# Minibinder substitutions against a HEAT repeat domain-containing protein

The target is a HEAT repeat domain-containing protein.

Target sequence: MNLVKLEIERHRWDGMQCGCDRSAAHVATDLLRLAQGGGEHGFDVVETLDGHAYIPSVLFEPSVPAVSVVLAALADDISPDAREGFLEALLHLVAGEGQSIKAEAEGRDLISECIDAAKSGIWLLYSEMFSGRSVGAAGYAYEVLTLVDEDEDRVRRAQAAAAHFLPEDLRPE

Starting binder sequence: SEEDRRLARRLYDIARRLGLSDEDADIVARAYLRAAEFASPEEILEWARQNPKRMARIYRDYLGR

All structures and outcomes here are computed predictions, and none has been tested in the laboratory.

## Tyrosine 62 to leucine

Changing tyrosine 62 to leucine lowers predicted affinity. In the binder's fourth helix, Tyr62 lies against target Val46 and Asp50 and hydrogen bonds to Asp50. Leucine has no hydroxyl to offer and touches target Glu47 instead. Losing the ring and its hydrogen bond probably explains the decline, and the starting design remains the parent sequence.

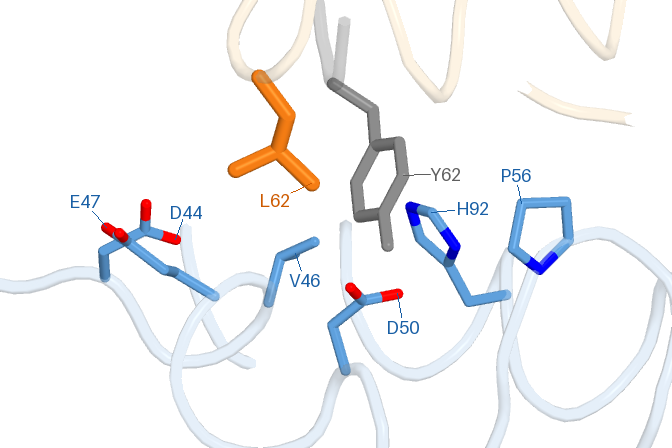
Tyrosine 62 to leucine near target Val46, Glu47 and Asp50, with the old side chain gray, the new one orange and target residues blue. The close-ups each come from a single predicted structure, whose polar contacts are dashed; only those that persist from model to model count as bonds in the text.

## Arginine 9 to glutamate and tyrosine 62 to proline

This variant ranks lower than the parent sequence. Position 9, in the first helix, has no lasting contact with the target as either residue. Pro62 gives up the tyrosine's contacts, and binder Arg57 loses target Asp169 and Leu170. Proline also tends to disrupt helices, making it the likelier cause, though the substitutions are not separated.

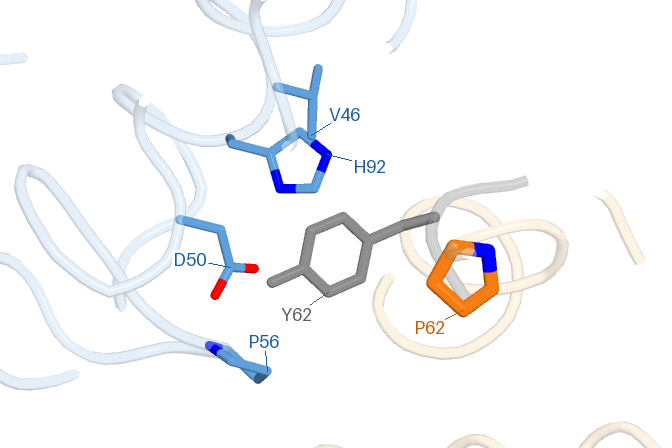
Tyrosine 62 to proline, with target Val46, Asp50, Pro56 and His92.

## Isoleucine 58 to glutamate and aspartate 61 to serine

Predicted affinity falls sharply with these fourth-helix substitutions, and the model cannot place the binder reliably. In the parent sequence, Ile58 rests on target Leu91 and His92, while Asp61 hydrogen bonds to target Tyr140 despite sitting near the like-charged Glu88. Glutamate would push a charge into a largely nonpolar contact, and serine may not reach Tyr140. Either could contribute.

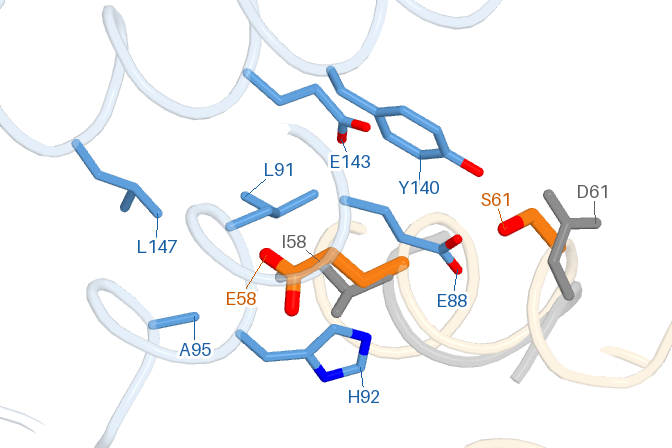
Isoleucine 58 to glutamate and aspartate 61 to serine, overlaid on the parent's pose near target Glu88, Leu91, His92 and Tyr140.

## Tyrosine 59 to arginine and aspartate 61 to asparagine

The variant ranks far lower and has no dependable binding geometry. The parent's Tyr59, also in the fourth helix, lies against target Pro56 and His92, a surface that plausibly suits a flat ring better than a flexible, charged arginine. Asn61 should ease repulsion from target Glu88, but any such benefit does not rescue the pair.

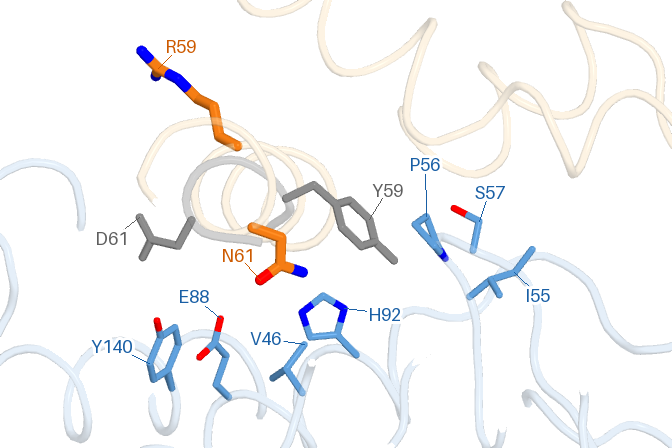
Tyrosine 59 to arginine and aspartate 61 to asparagine, overlaid on the parent's pose near target Pro56, Glu88, His92 and Tyr140.

## Phenylalanine 38 to tyrosine and tyrosine 62 to proline

Together these substitutions reduce predicted affinity. Tyr38, in the loop after the binder's second helix, keeps the phenylalanine's contacts with target Ile55, Val58 and Phe60. Pro62 touches target Phe43 but abandons Val46 and Asp50. That loss is the more visible change, although it need not account for the whole decline.

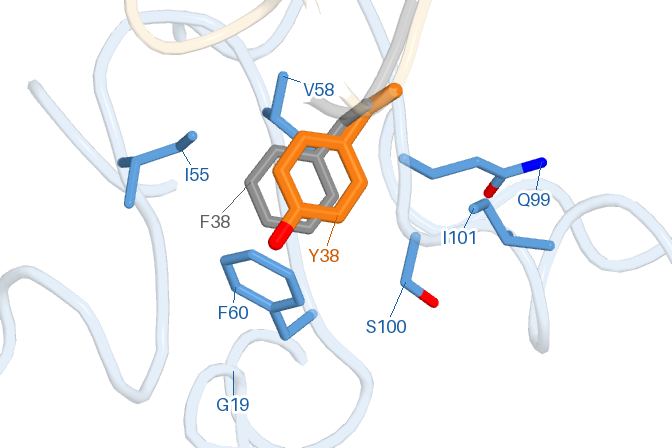
Phenylalanine 38 to tyrosine, with target Ile55, Val58 and Phe60.

## Alanine 35 to serine and glutamate 46 to aspartate

The ranking is essentially unchanged, and the parent sequence is kept. Ala35, in the second helix, only grazes target Ile55, Pro56 and Val58, whereas serine hydrogen bonds to the backbone of Pro56 and Ser57. Binder position 46, in the third helix, makes no consistent contact either way. The gain may be offset elsewhere, as binder Tyr32 and Trp47 stop packing against target Ser57 and binder Arg34 leaves target Ile55.

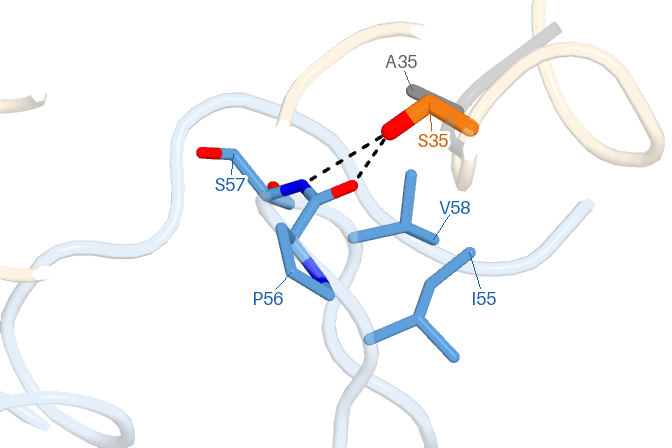
Alanine 35 to serine, beside target Ile55, Pro56, Ser57 and Val58.

## Alanine 31 to leucine and arginine 57 to threonine

A large drop in predicted affinity follows, and the binder's placement becomes uncertain. Ala31, in the second helix, sits against target Pro56, where leucine may not fit. Arg57, in the fourth, forms salt bridges with target Glu143 and Asp169 and leans on Leu170. Threonine is short and neutral and cannot supply those salt bridges. Crowding, lost charge or both could be responsible.

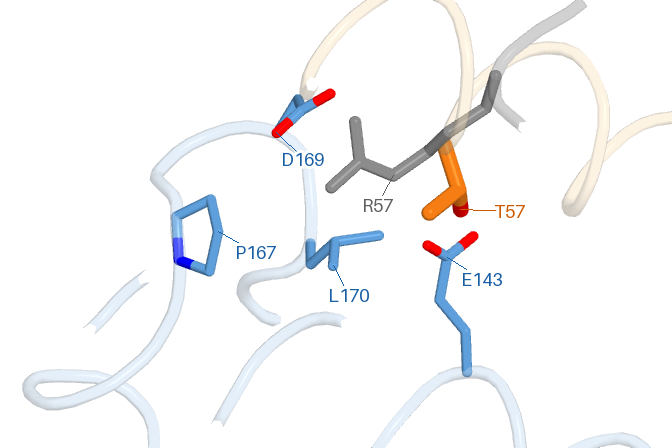
Arginine 57 to threonine, overlaid on the parent's pose near target Glu143, Asp169 and Leu170.

## Tyrosine 32 to tryptophan

Tryptophan at position 32 ranks lower than tyrosine. From the second helix, Tyr32 packs against target Ser57 and Glu97 and hydrogen bonds to Glu97. Trp32 makes a hydrogen bond to Ser57 but loses the rest. The tyrosine hydroxyl seems better placed to meet the carboxylate, so the larger ring is a poor trade.

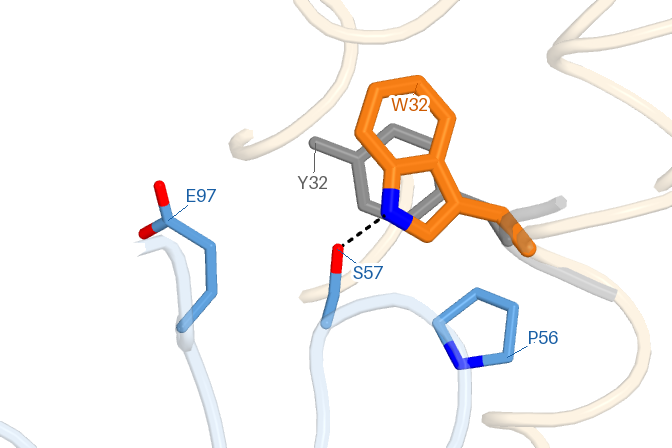
Tyrosine 32 to tryptophan, with target Pro56, Ser57 and Glu97.

## Phenylalanine 38 to tyrosine

On its own, this substitution lowers predicted affinity, and it is not kept. Both rings lie on target Ile55, Val58 and Phe60, and the added hydroxyl makes no hydrogen bond to the target. The contacts do not explain the difference.

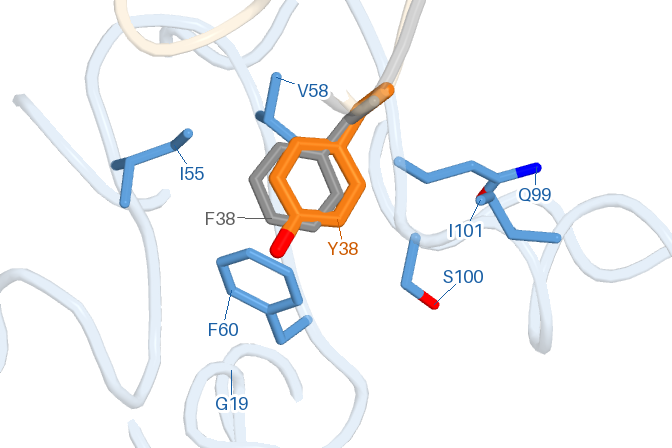
Phenylalanine 38 to tyrosine, against target Ile55, Val58 and Phe60.

## Glutamate 37 to leucine and phenylalanine 38 to leucine

With both loop residues changed, the variant ranks much lower and no reliable complex emerges. Glu37 has no persistent target contact in the parent sequence, but Phe38 covers the hydrophobic patch of target Ile55, Val58 and Phe60. Leucine may be too small to cover it as a ring does, though an effect of Leu37 on the loop cannot be excluded.

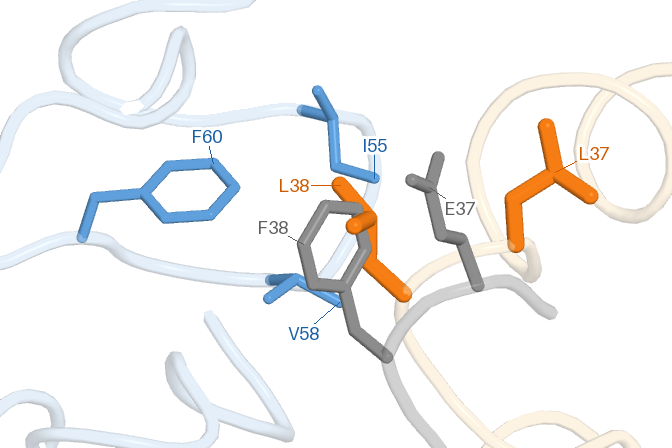
Glutamate 37 to leucine and phenylalanine 38 to leucine, overlaid on the parent's pose near target Ile55, Val58 and Phe60.

## Asparagine 51 to arginine

Predicted affinity rises, and this variant becomes the parent sequence. Asn51, in the loop between the third and fourth helices, makes no regular contact with the target. Arginine reaches across to hydrogen bond with the backbone of target Ala95, pack against Glu97 and form a salt bridge with it. Binder Arg54 also gains a hydrogen bond to target Thr146. A long, positive side chain appears to suit this acidic target loop, and it adds contacts without displacing any.

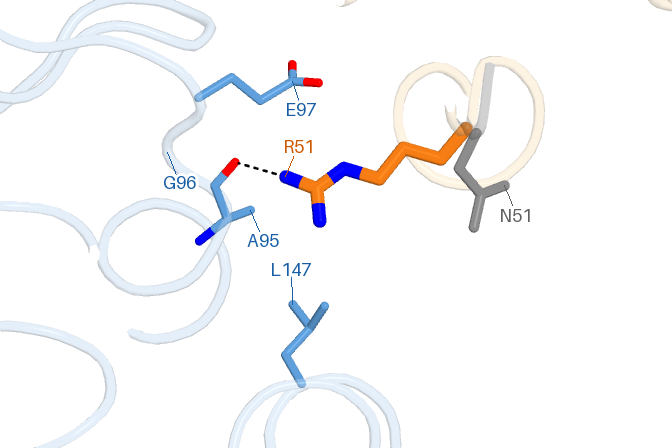
Asparagine 51 to arginine, with target Ala95, Gly96 and Glu97.

## Arginine 57 to aspartate and aspartate 61 to glutamate

Against the new parent sequence, this pair ranks far lower, with no trustworthy docked arrangement. Asp57 would put a negative charge where arginine pairs with target Glu143 and Asp169. Glu61 keeps its charge near target Glu88, and its extra length could upset the hydrogen bond to Tyr140. Charge reversal at 57 is the likelier cause, but it is not tested alone.

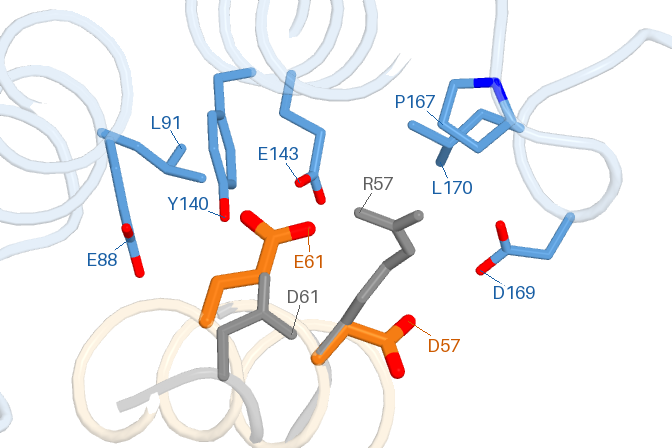
Arginine 57 to aspartate and aspartate 61 to glutamate, overlaid on the parent's pose near target Glu88, Tyr140, Glu143 and Asp169.

## Glutamate 23 to leucine and tyrosine 62 to proline

Predicted affinity drops steeply, and the model finds no convincing position for the binder. Glu23, in the second helix, has no stable target contact. Tyr62 in this parent lies along target Val46, Glu47 and Asp50 and hydrogen bonds to Asp50. Its removal fits the earlier declines, but the parent's contacts do not show why this one is larger.

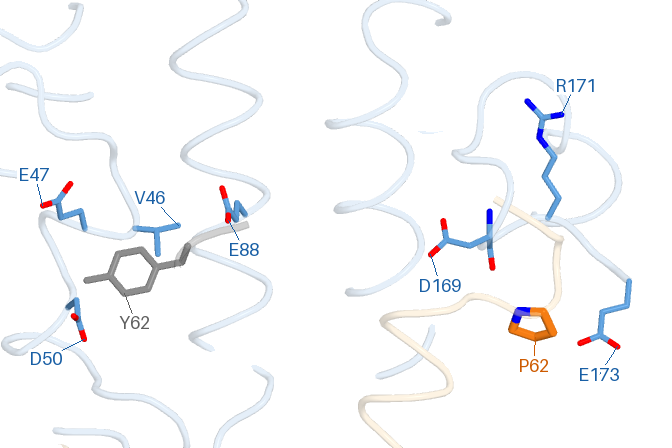
Tyrosine 62 to proline, overlaid on the parent's pose near target Val46, Glu47 and Asp50.

## Phenylalanine 38 to tyrosine and arginine 54 to lysine

This variant ranks higher, and both substitutions join Arg51 in the parent sequence. Tyr38 still covers target Ile55, Val58 and Phe60. Lys54, in the fourth helix, keeps the arginine's hydrogen bond to target Thr146 and its packing against Leu147. Elsewhere, binder Met55 gains target Ala95 and binder Tyr62 gains target His92, while Trp47 and Arg51 lose some packing.

The improvement may reflect a subtle reseating of the binder. Tyr38 alone ranked lower before Arg51 was present, and Lys54 is not tested separately, so neither can be given the credit.

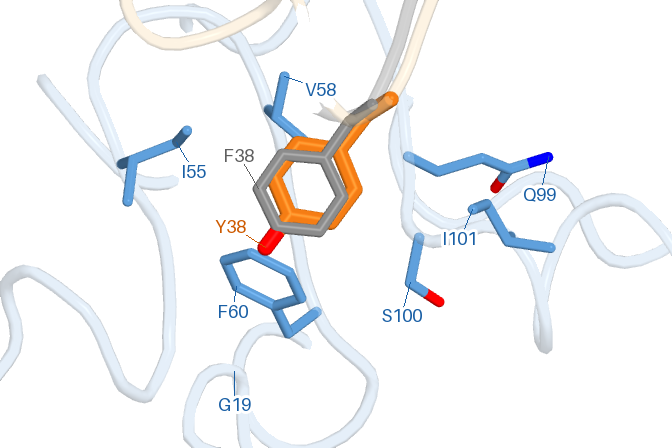
Phenylalanine 38 to tyrosine, shown with target Ile55, Val58 and Phe60.

## Tryptophan 47 to lysine

Predicted affinity holds about level, so the parent sequence keeps its tryptophan. Trp47, in the third helix, lies on target Ser57, Glu97 and Gly98. Lysine retains contact with Glu97 and hydrogen bonds to its backbone, while other contacts shift in both directions. The polar interaction may compensate for the lost ring, suggesting that this position need not be aromatic.

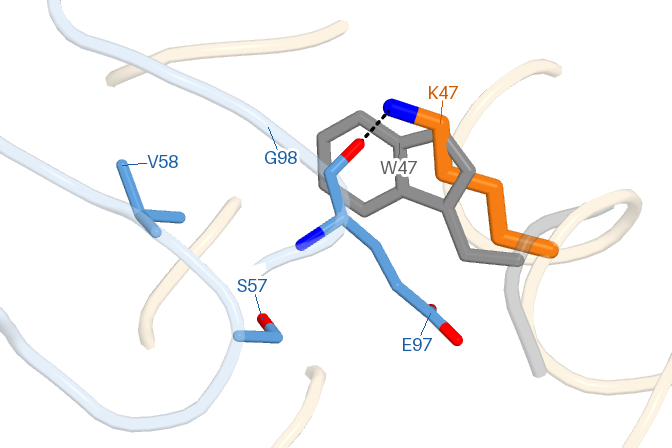
Tryptophan 47 to lysine, with target Ser57, Glu97 and Gly98.

## Tyrosine 59 to leucine

Leucine at position 59 ranks far lower and is not kept. Tyr59 in this parent spans target Pro56 and His92 and hydrogen bonds to the backbone of Ser57. Leucine keeps only Pro56, and binder Tyr32, Arg34 and Met55 also lose packing, which gains at Trp47 and Arg51 do not make up for. Hydrophobicity alone seems insufficient here, and the ring and hydroxyl probably help seat the surrounding interface.

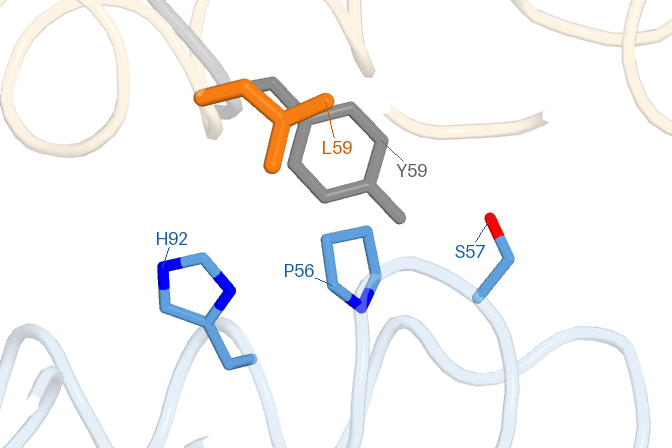
Tyrosine 59 to leucine, with target Pro56, Ser57 and His92.

## The resulting design

The best design carries asparagine 51 to arginine, phenylalanine 38 to tyrosine and arginine 54 to lysine. It ranks far higher than the starting design, and its interface is predicted with confidence.

Final binder sequence: SEEDRRLARRLYDIARRLGLSDEDADIVARAYLRAAEYASPEEILEWARQRPKKMARIYRDYLGR

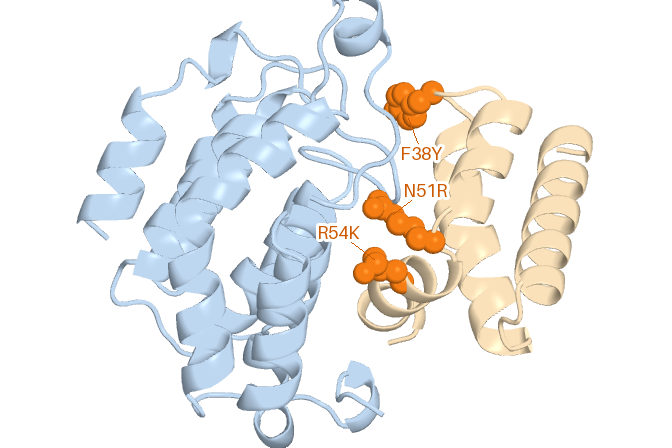
The final complex, with the target pale blue, the binder pale orange and side chains that differ from the start as orange spheres.

## What this target wants from a binder

The predictions favor tyrosines that both pack and hydrogen bond. Single substitutions support this at binder position 59, against target Pro56, Ser57 and His92, at 62, against Val46 and Asp50, and at 32, against Ser57 and Glu97. They also favor an aromatic ring at 38 over target Ile55, Val58 and Phe60, with the choice of phenylalanine or tyrosine apparently depending on the rest of the sequence.

Positive side chains suit the target's acidic residues in these models. Binder Arg51 facing target Glu97 is the clearest gain, and the final design also pairs binder Arg57 with target Glu143 and Asp169, Arg34 with Asp50, and Arg65 with Glu88. Binder Lys54 meets target Thr146 and Leu147, and position 47 accepts tryptophan or lysine.

Evidence from paired substitutions is less direct, but it favors keeping the binder's small Ala31 against target Pro56, nonpolar Ile58 against Leu91 and His92, and Asp61 beside Tyr140. The predictions argue against leucine at 59 or 62, proline at 62, tryptophan at 32, an acidic residue at 57 or 58, and the loss of the ring at 38.